Researcher: What surface does this nanobody cover? The target is a YdcH family protein from Polyangiaceae.

Target sequence: MMKRVTETDSDAERLNHAEMRHRELDERLAELGRHAYLTPSEQLEMAELKKQKLKAKDEIHALRQRTS

Starting nanobody: QVQLVESGGGSVQAGGSLRLSCAASGSFVSLGAMGWFRQAPGKEREGVAALNLNNLERYYADSVKGRFTVSLDNAKNTVYLQMNSLKPEDTALYYCAAIRLVNRGGYAEKNFNYWGQGTQVTVSA

This is the structural model for those sequences.
Amino acid sequence: MMKRVTETDSDAERLNHAEMRHRELDERLAELGRHAYLTPSEQLEMAELKKQKLKAKDEIHALRQRTS
Amino acid sequence: QVQLVESGGGSVQAGGSLRLSCAASGSFVSLGAMGWFRQAPGKEREGVAALNLNNLERYYADSVKGRFTVSLDNAKNTVYLQMNSLKPEDTALYYCAAIRLVNRGGYAEKNFNYWGQGTQVTVSA
């Protein structure tokens, strides 16, 4: 149905985005970690944030190897 | 928990342009992708465009490629759909949707966890 289009963003722009996203994910995880308890919705969010953080970290590593 | 709100729909003549907006509230950073679907009367809902929020990869249906552009304003937690060279067949109710975690199933409709209410786009000949 939907098909990928060749990206126009430079590797530097993509790296900047990935680094910003990793930082935002860390900040939200830290915020949740300060709660006395987590609601079921917050527990789901924390689990998903950890997965998104791993993806962002992998992207950063891949891009740094290409641009360094 | 994320809520999605579309805006920017309306009526336009063929050849015209519209820009749809989808503002996300709640945990925007927890989303892996956002996209746009549309449903014309009597038809099944179909994918139009998607943006991977981790790596900025963009995806389009063949029928809109080259005419529609998806983009991100991260500071506003908002994704846009710029629709140019509109045709009467683009007439539909347009939905914003989001995926929590993008996996090998990609951007099929069933993978989208959150949905907006829809905004109507009408293109007259």

Modeller: It covers a charged helical face and the target's N-terminal loop. CDR1 lies against the target's Arg21, Glu24, Leu25, Arg28 and Glu45, and CDR3 against Glu48, Lys51, Gln52 and Lys55. CDR2 and nearby framework reach from the target's His17 to its Met2 through Val5. Numbering is sequential along each chain. Every structure and outcome here is a model's prediction, plausible but unverified by measurement.

Researcher: Call the best design so far the incumbent. Would swapping it for the Ser30Tyr variant improve our hit?

Modeller: No, it's a predicted setback. In CDR1, Ser30 rests on the target's Leu49 and makes a backbone hydrogen bond to Gln52. Tyrosine gives up that bond for others to the target's Arg28 and Glu45, while the binder's Ser27 loses Glu45. The large ring probably crowds its neighbours.

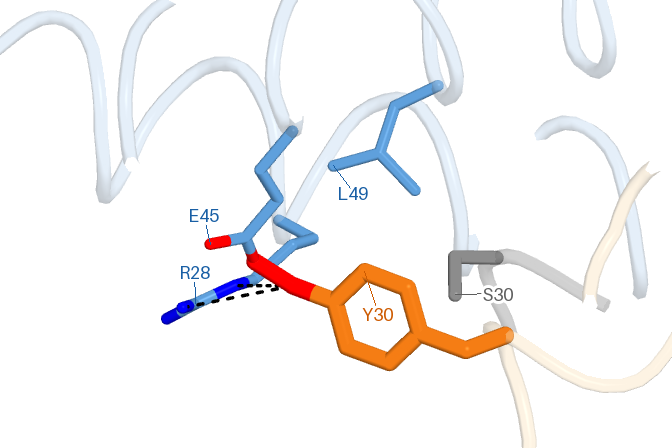
Ser30Tyr near the target's Arg28, Glu45 and Leu49, with the old side chain gray, the new one orange and target residues blue. Dashes in these pictures mark polar contacts in a single prediction; some don't hold up in repeat predictions, and the text doesn't count them.

Researcher: Any binding benefit from Leu56Asn with Leu101Val?

Modeller: None. They're a large predicted liability, leaving no reliable placement. Leu56 in CDR2 lies against the target's His17, and Leu101 in CDR3 against Lys51 and Lys55. Both substitutions remove nonpolar surface, so either could be responsible.

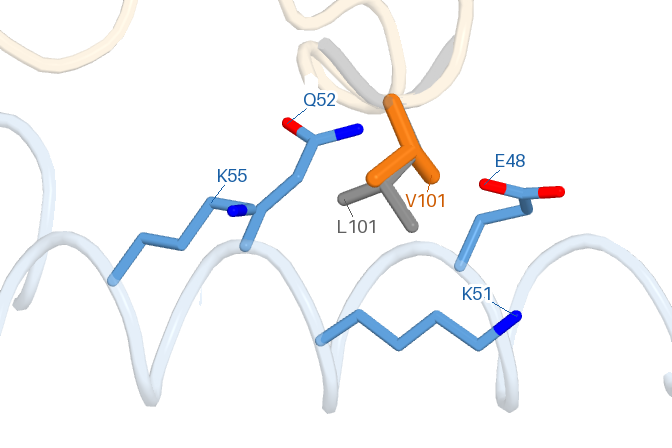
Leu101Val with the target's Glu48, Lys51, Gln52 and Lys55.

Researcher: Does Gly32Leu with Leu101Phe compromise binding?

Modeller: No, it's predicted to match the incumbent. Leu32 leans on the target's Gln52, which glycine only grazed, and Phe101 leaves the lysines for the target's Leu44 and Glu45. The binder's Arg100 gains a salt bridge to Glu45, but backbone bonds to Gln52 disappear. The trades seem to cancel.

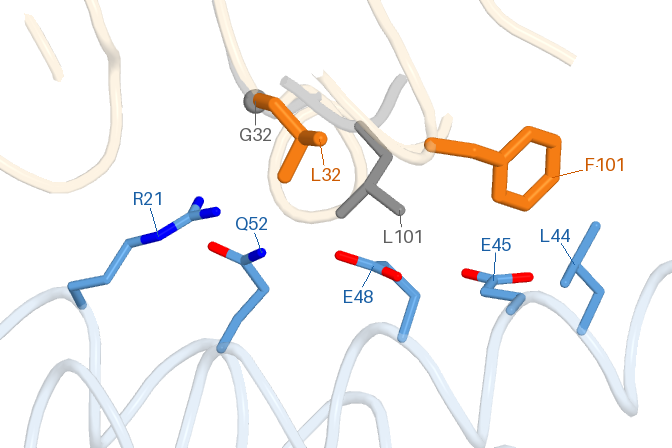
Leu101Phe and Gly32Leu near the target's Leu44, Glu45 and Gln52, with the old binder laid onto the new pose.

Researcher: What happens to binding if we go with Arg58Leu?

Modeller: It gets far weaker in the prediction, with no dependable pose. Arg58 in CDR2 pairs backbone to backbone with the target's Val5 and forms a salt bridge with Asp9. Leucine has the same backbone but no charge, so the lost bridge is the likely cause.

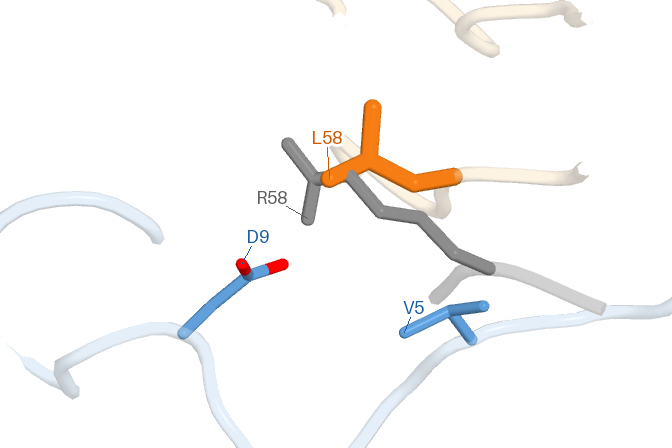
Arg58Leu with the target's Val5 and Asp9.

Researcher: Is Gly32Gln with Leu56Lys a neutral change?

Modeller: No, it's modelled as severely detrimental, and the complex becomes uncertain. Glutamine adds bulk near the target's Arg21 and Gln52, while lysine puts a charge against His17. Replacing Leu56 with something polar is again a suspect, though it isn't isolated.

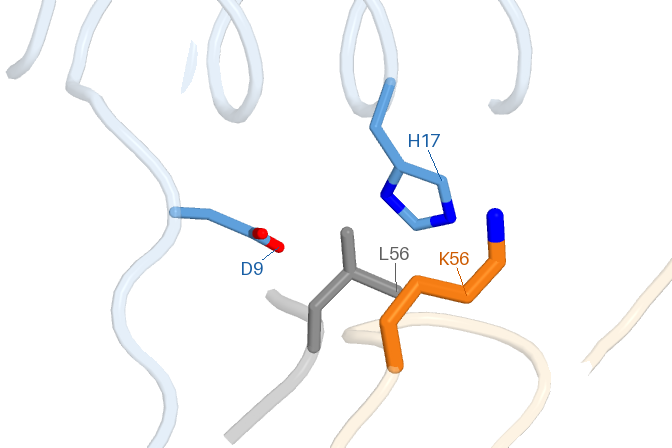
Leu56Lys with the target's Asp9 and His17.

Researcher: Would Leu31Ile, Gly32Thr and Tyr107Ala together improve on the incumbent?

Modeller: No, it's a lateral change in the model. Ile31 loses leucine's backbone bond to the target's Arg21. Position 32 still only brushes the target's Gln52, and position 107 its Met2. New contacts, including the binder's Phe37 on the target's Met2, may offset the weaker CDR1 bonding.

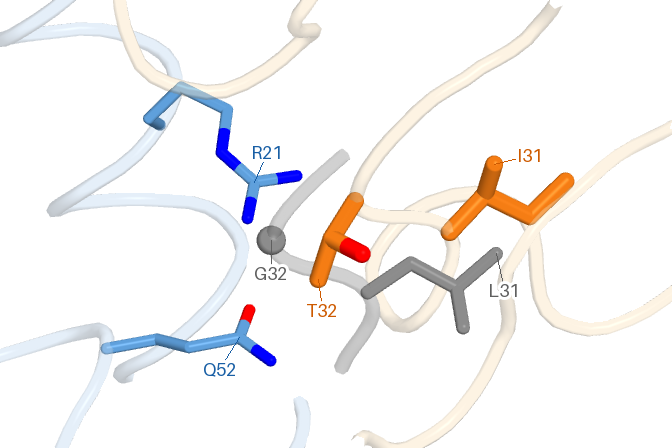
Leu31Ile and Gly32Thr with the target's Arg21 and Gln52.

Researcher: Any benefit from Gly32Ser, Glu57Asp and Tyr59Phe?

Modeller: No predicted benefit, no harm. Ser32 finds no lasting partner. The shorter Asp57 keeps the salt bridge to the target's Arg4 and withdraws from the like-charged Glu7. Phe59 covers the target's Met2, Lys3 and Arg4 as tyrosine does, suggesting the ring matters more than the hydroxyl.

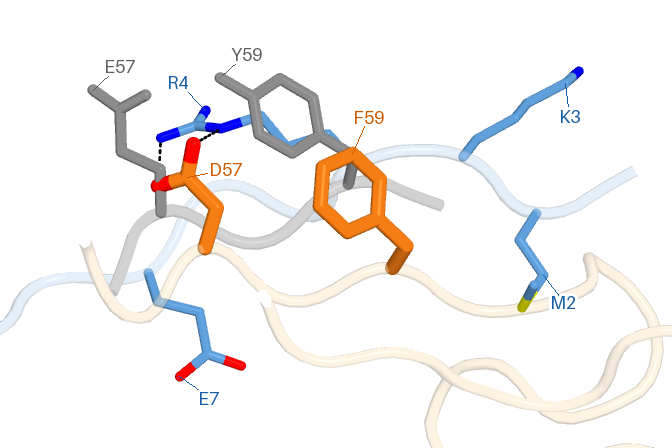
Tyr59Phe and Glu57Asp with the target's Met2, Lys3, Arg4 and Glu7.

Researcher: Do Val29Ile, Leu31Ile and Leu53Met compromise binding?

Modeller: Yes, the model says they do. Their backbone bonds to the target's Arg21 and His17 survive, and Ile29 still sits against Glu24, Leu25 and Arg28. The binder's Asn74 loses its bond to the target's Glu24, but the contacts don't clearly explain the decline.

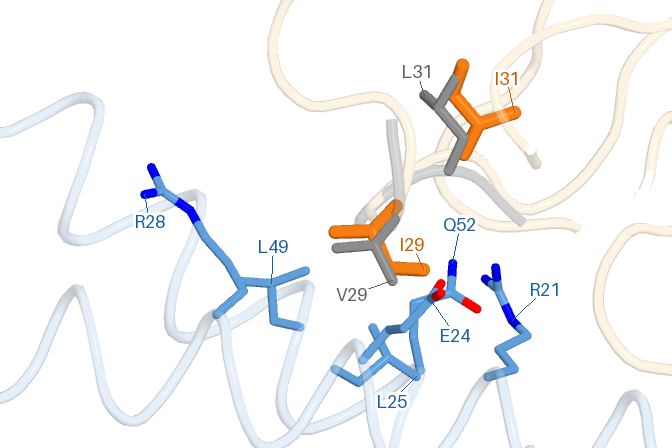
Val29Ile and Leu31Ile with the target's Arg21, Glu24, Leu25 and Arg28.

Researcher: What happens if we go with Ser30Asp?

Modeller: Predicted binding improves, and this becomes the incumbent. Aspartate keeps the backbone bond to the target's Gln52 and moves from Leu49 to Glu45. That brings like charges together, so the contacts don't account for the gain.

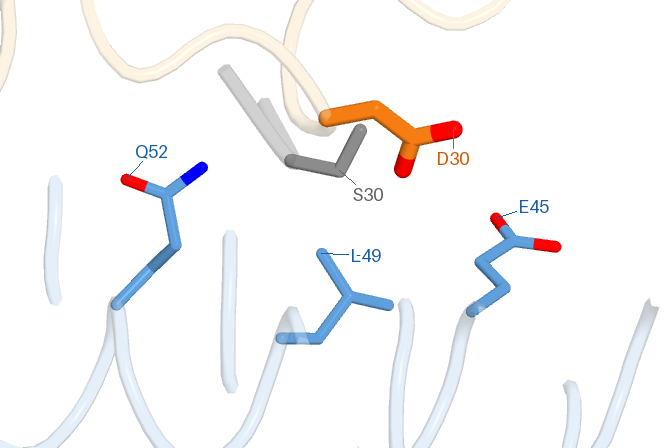
Ser30Asp with the target's Glu45, Leu49 and Gln52.

Researcher: Is adding Gly32Tyr, Asn52Asp and Asn54Val neutral?

Modeller: Yes, neutral by prediction, so the incumbent stays. Binder positions 32 and 52 hold no stable contact. Val54 exchanges asparagine's hydrogen bonds to the target's Arg21 and Gln52 for a backbone bond to His17. CDR1 loses its backbone bonds to Arg21, perhaps balanced by Asp30's new salt bridge to the target's Arg28.

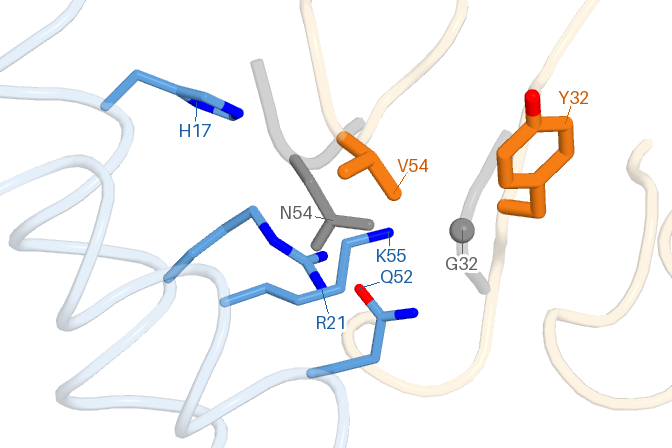
Asn54Val and Gly32Tyr with the target's His17, Arg21 and Gln52.

Researcher: Would Gly32Tyr and Asn54Val with Arg100Thr improve our hit?

Modeller: Yes, a predicted improvement, and all three carry forward. Tyr32 and Val54 behave as in the previous step. Thr100 gives up arginine's links to the target's Glu48 and Gln52, and the binder's Arg104 takes over the Glu48 salt bridge. Having Thr100, or keeping the binder's Asn52, could explain the difference from that step.

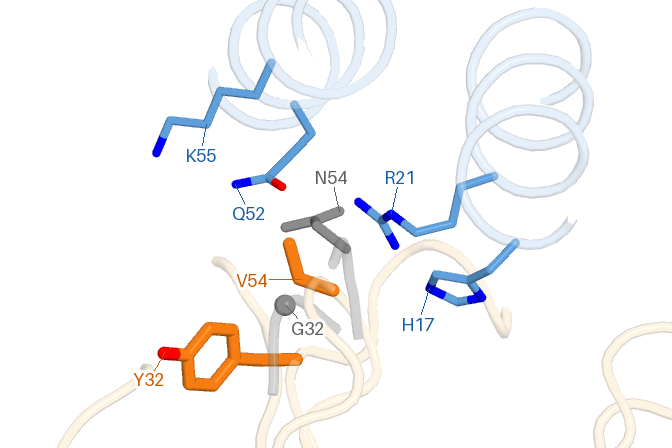
Asn54Val and Gly32Tyr with the target's His17, Arg21, Gln52 and Lys55.

Researcher: Any benefit from Ile99Lys with Asn113Gln?

Modeller: Yes, a predicted benefit, giving a new incumbent. Neither CDR3 position engages the target before or after. Yet the binder's Val29 and Leu31 regain backbone bonds to the target's Arg21, and Asp30 to Gln52, while Arg104's bridge goes. Val54 now rests on the target's Gln52, Lys55 and Ala56. The effect is presumably indirect, through loop shape.

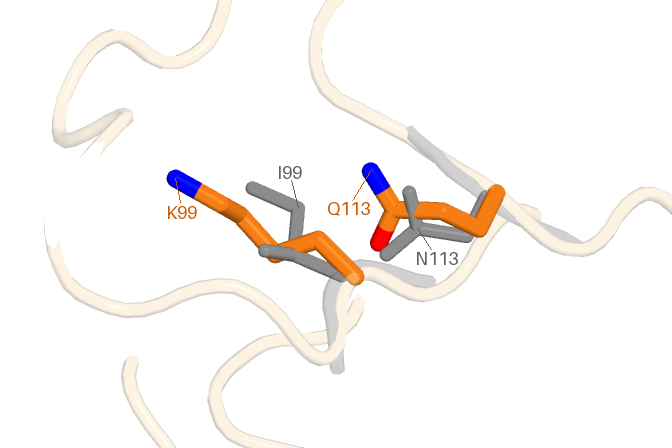
Ile99Lys and Asn113Gln, with the old binder laid onto the new pose and no target residue close enough to draw.

Researcher: Do Asp30Ser, Val102Pro and Tyr107Gly compromise binding?

Modeller: Yes, heavily, according to the model. Val102 makes a backbone bond to the target's Glu48 and nestles against Lys51, Gln52 and Lys55. Proline, which has no amide hydrogen to donate, only rests on Glu48. Ser30 bonds to the target's Glu45 but loses Gln52, and position 107 stays peripheral. Proline and the reversal at position 30 may both contribute.

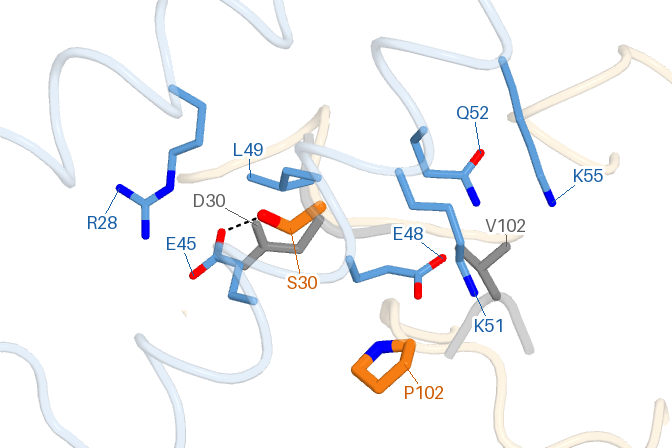
Asp30Ser and Val102Pro with the target's Glu45, Glu48, Lys51, Gln52 and Lys55.

Researcher: What happens with Asp30Ala, Tyr32Asp and Val54Thr?

Modeller: Predicted binding gets much weaker. Ala30 loses the backbone bond to the target's Gln52, and Asp32 loses tyrosine's contact there. Thr54 leaves the target's Lys55 and Ala56 to bond with His17, Arg21 and Gln52, while CDR1's backbone releases Arg21. The new polar contacts apparently can't compensate.

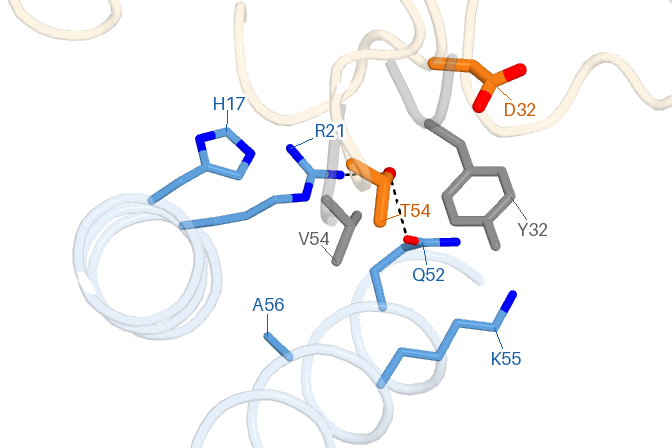
Val54Thr and Tyr32Asp with the target's His17, Arg21, Gln52, Lys55 and Ala56.

Researcher: Is Phe28Asn with Val102Ile neutral?

Modeller: No, it's strongly detrimental in the model, which finds no convincing arrangement. Phe28 hardly reaches the target's Arg21, but its ring may support CDR1. Isoleucine could also overfill valine's place by the target's Lys51, Gln52 and Lys55. This step can't separate the two.

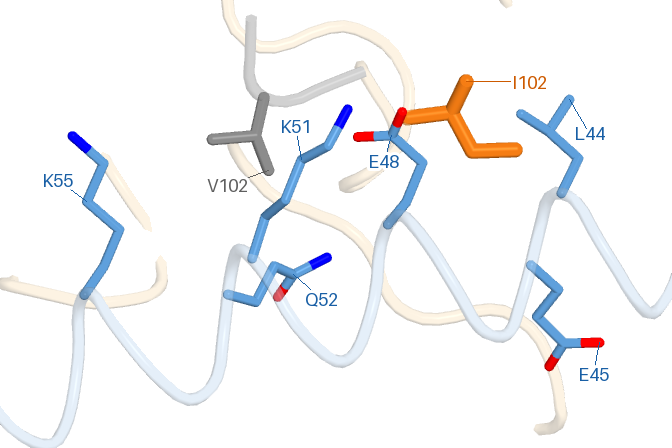
Val102Ile near the target's Glu48, Lys51, Gln52 and Lys55, with the variant laid onto the earlier pose.

Researcher: Would the Asn55Tyr variant improve on the incumbent?

Modeller: No, it's a major predicted setback. The binder's Asn55 sits against the target's Glu59, whereas tyrosine merely skims the target's Lys55. CDR1 also loses its backbone bonds to the target's Arg21 and Gln52, so the bulky ring probably disturbs how the binder sits.

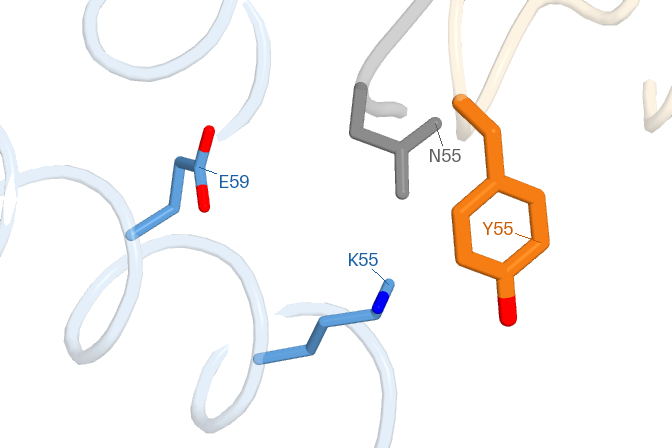
Asn55Tyr with the target's Lys55 and Glu59.

Researcher: Any benefit from Phe28Leu alone?

Modeller: None. It's a serious predicted liability. Phenylalanine has little direct contact and leucine nothing lasting, yet Val29, Asp30 and Leu31 all lose their backbone bonds to the target. That suggests the ring holds CDR1 in shape, which also fits the step with asparagine here.

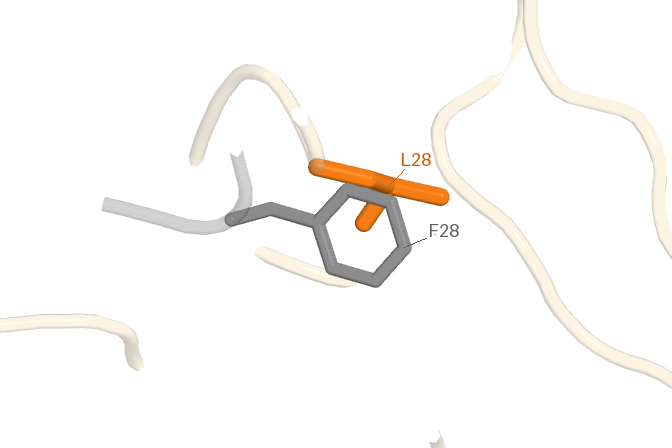
Phe28Leu, with no target residue close enough to draw.

Researcher: Do Leu31Gly, Asn55Asp and Val102Pro compromise binding?

Modeller: Yes, badly in the prediction, with no trustworthy pose. Glycine may loosen CDR1 at the target's Arg21, aspartate puts a negative charge by the target's Glu59, and proline again replaces a residue bonded to Glu48. Any of these could be the cause.

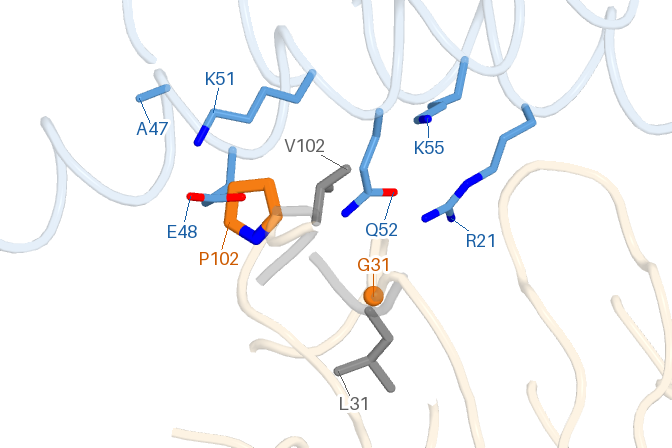
Val102Pro and Leu31Gly near the target's Arg21, Glu48 and Gln52, with the variant laid onto the earlier pose.

Researcher: What happens with Leu31Pro, Tyr32Phe and Leu53Phe?

Modeller: Modelled binding weakens sharply, and the binder shifts. Pro31 loses the backbone bond to the target's Arg21, Phe32 leaves Gln52, and Phe53 loses His17. The binder's Asp30 picks up Arg21, but Val29 comes away from the target's Arg21, Glu24 and Leu25. Proline may distort CDR1, though the phenylalanines could share the blame.

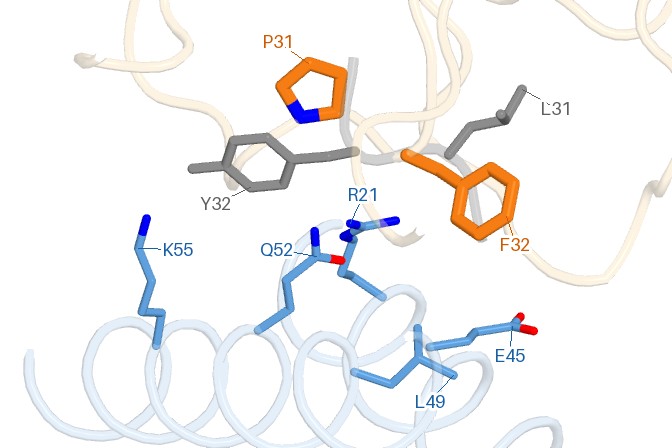
Tyr32Phe and Leu31Pro with the target's Arg21, Leu49 and Gln52.

Researcher: Which design comes out best overall?

Modeller: The one carrying Ser30Asp, Gly32Tyr, Asn54Val, Ile99Lys, Arg100Thr and Asn113Gln. It's predicted to bind far better than the start, with a confidently modelled interface.

Final nanobody: QVQLVESGGGSVQAGGSLRLSCAASGSFVDLYAMGWFRQAPGKEREGVAALNLVNLERYYADSVKGRFTVSLDNAKNTVYLQMNSLKPEDTALYYCAAKTLVNRGGYAEKNFQYWGQGTQVTVSA

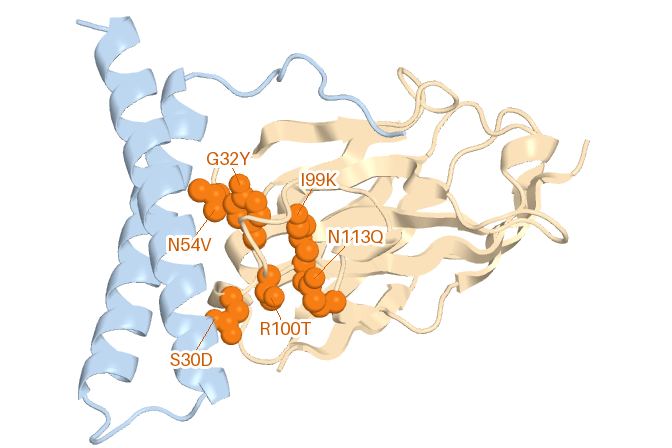
The whole final complex, with the target pale blue, the binder pale orange and side chains that differ from the start as orange spheres.

Researcher: So what does this target want from a binder?

Modeller: Along the target's N-terminal loop, the predictions favor Arg58 reaching Asp9, an acid at binder position 57 facing Arg4, and an aromatic ring at 59 over Met2. The binder's Tyr60 pairs with the target's backbone at Lys3, and Asp62 meets that lysine's charge.

On the helices, they favor a CDR1 whose backbone bonds to the target's Arg21 and Gln52, with Phe28 as likely support, Val29 against Leu25, and aspartate at 30. The best design also has compact nonpolar side chains at 54 and 102 by the target's Gln52 and Lys55, and leucine at 56 on His17, though none is varied alone. Lys99 and Gln113 help as a pair without engaging the target.

The predictions argue against removing Arg58's charge, replacing Phe28, or putting tyrosine at binder positions 30 or 55. Proline at 31 or 102 and polar residues at 56 also look risky, on evidence from combined substitutions only.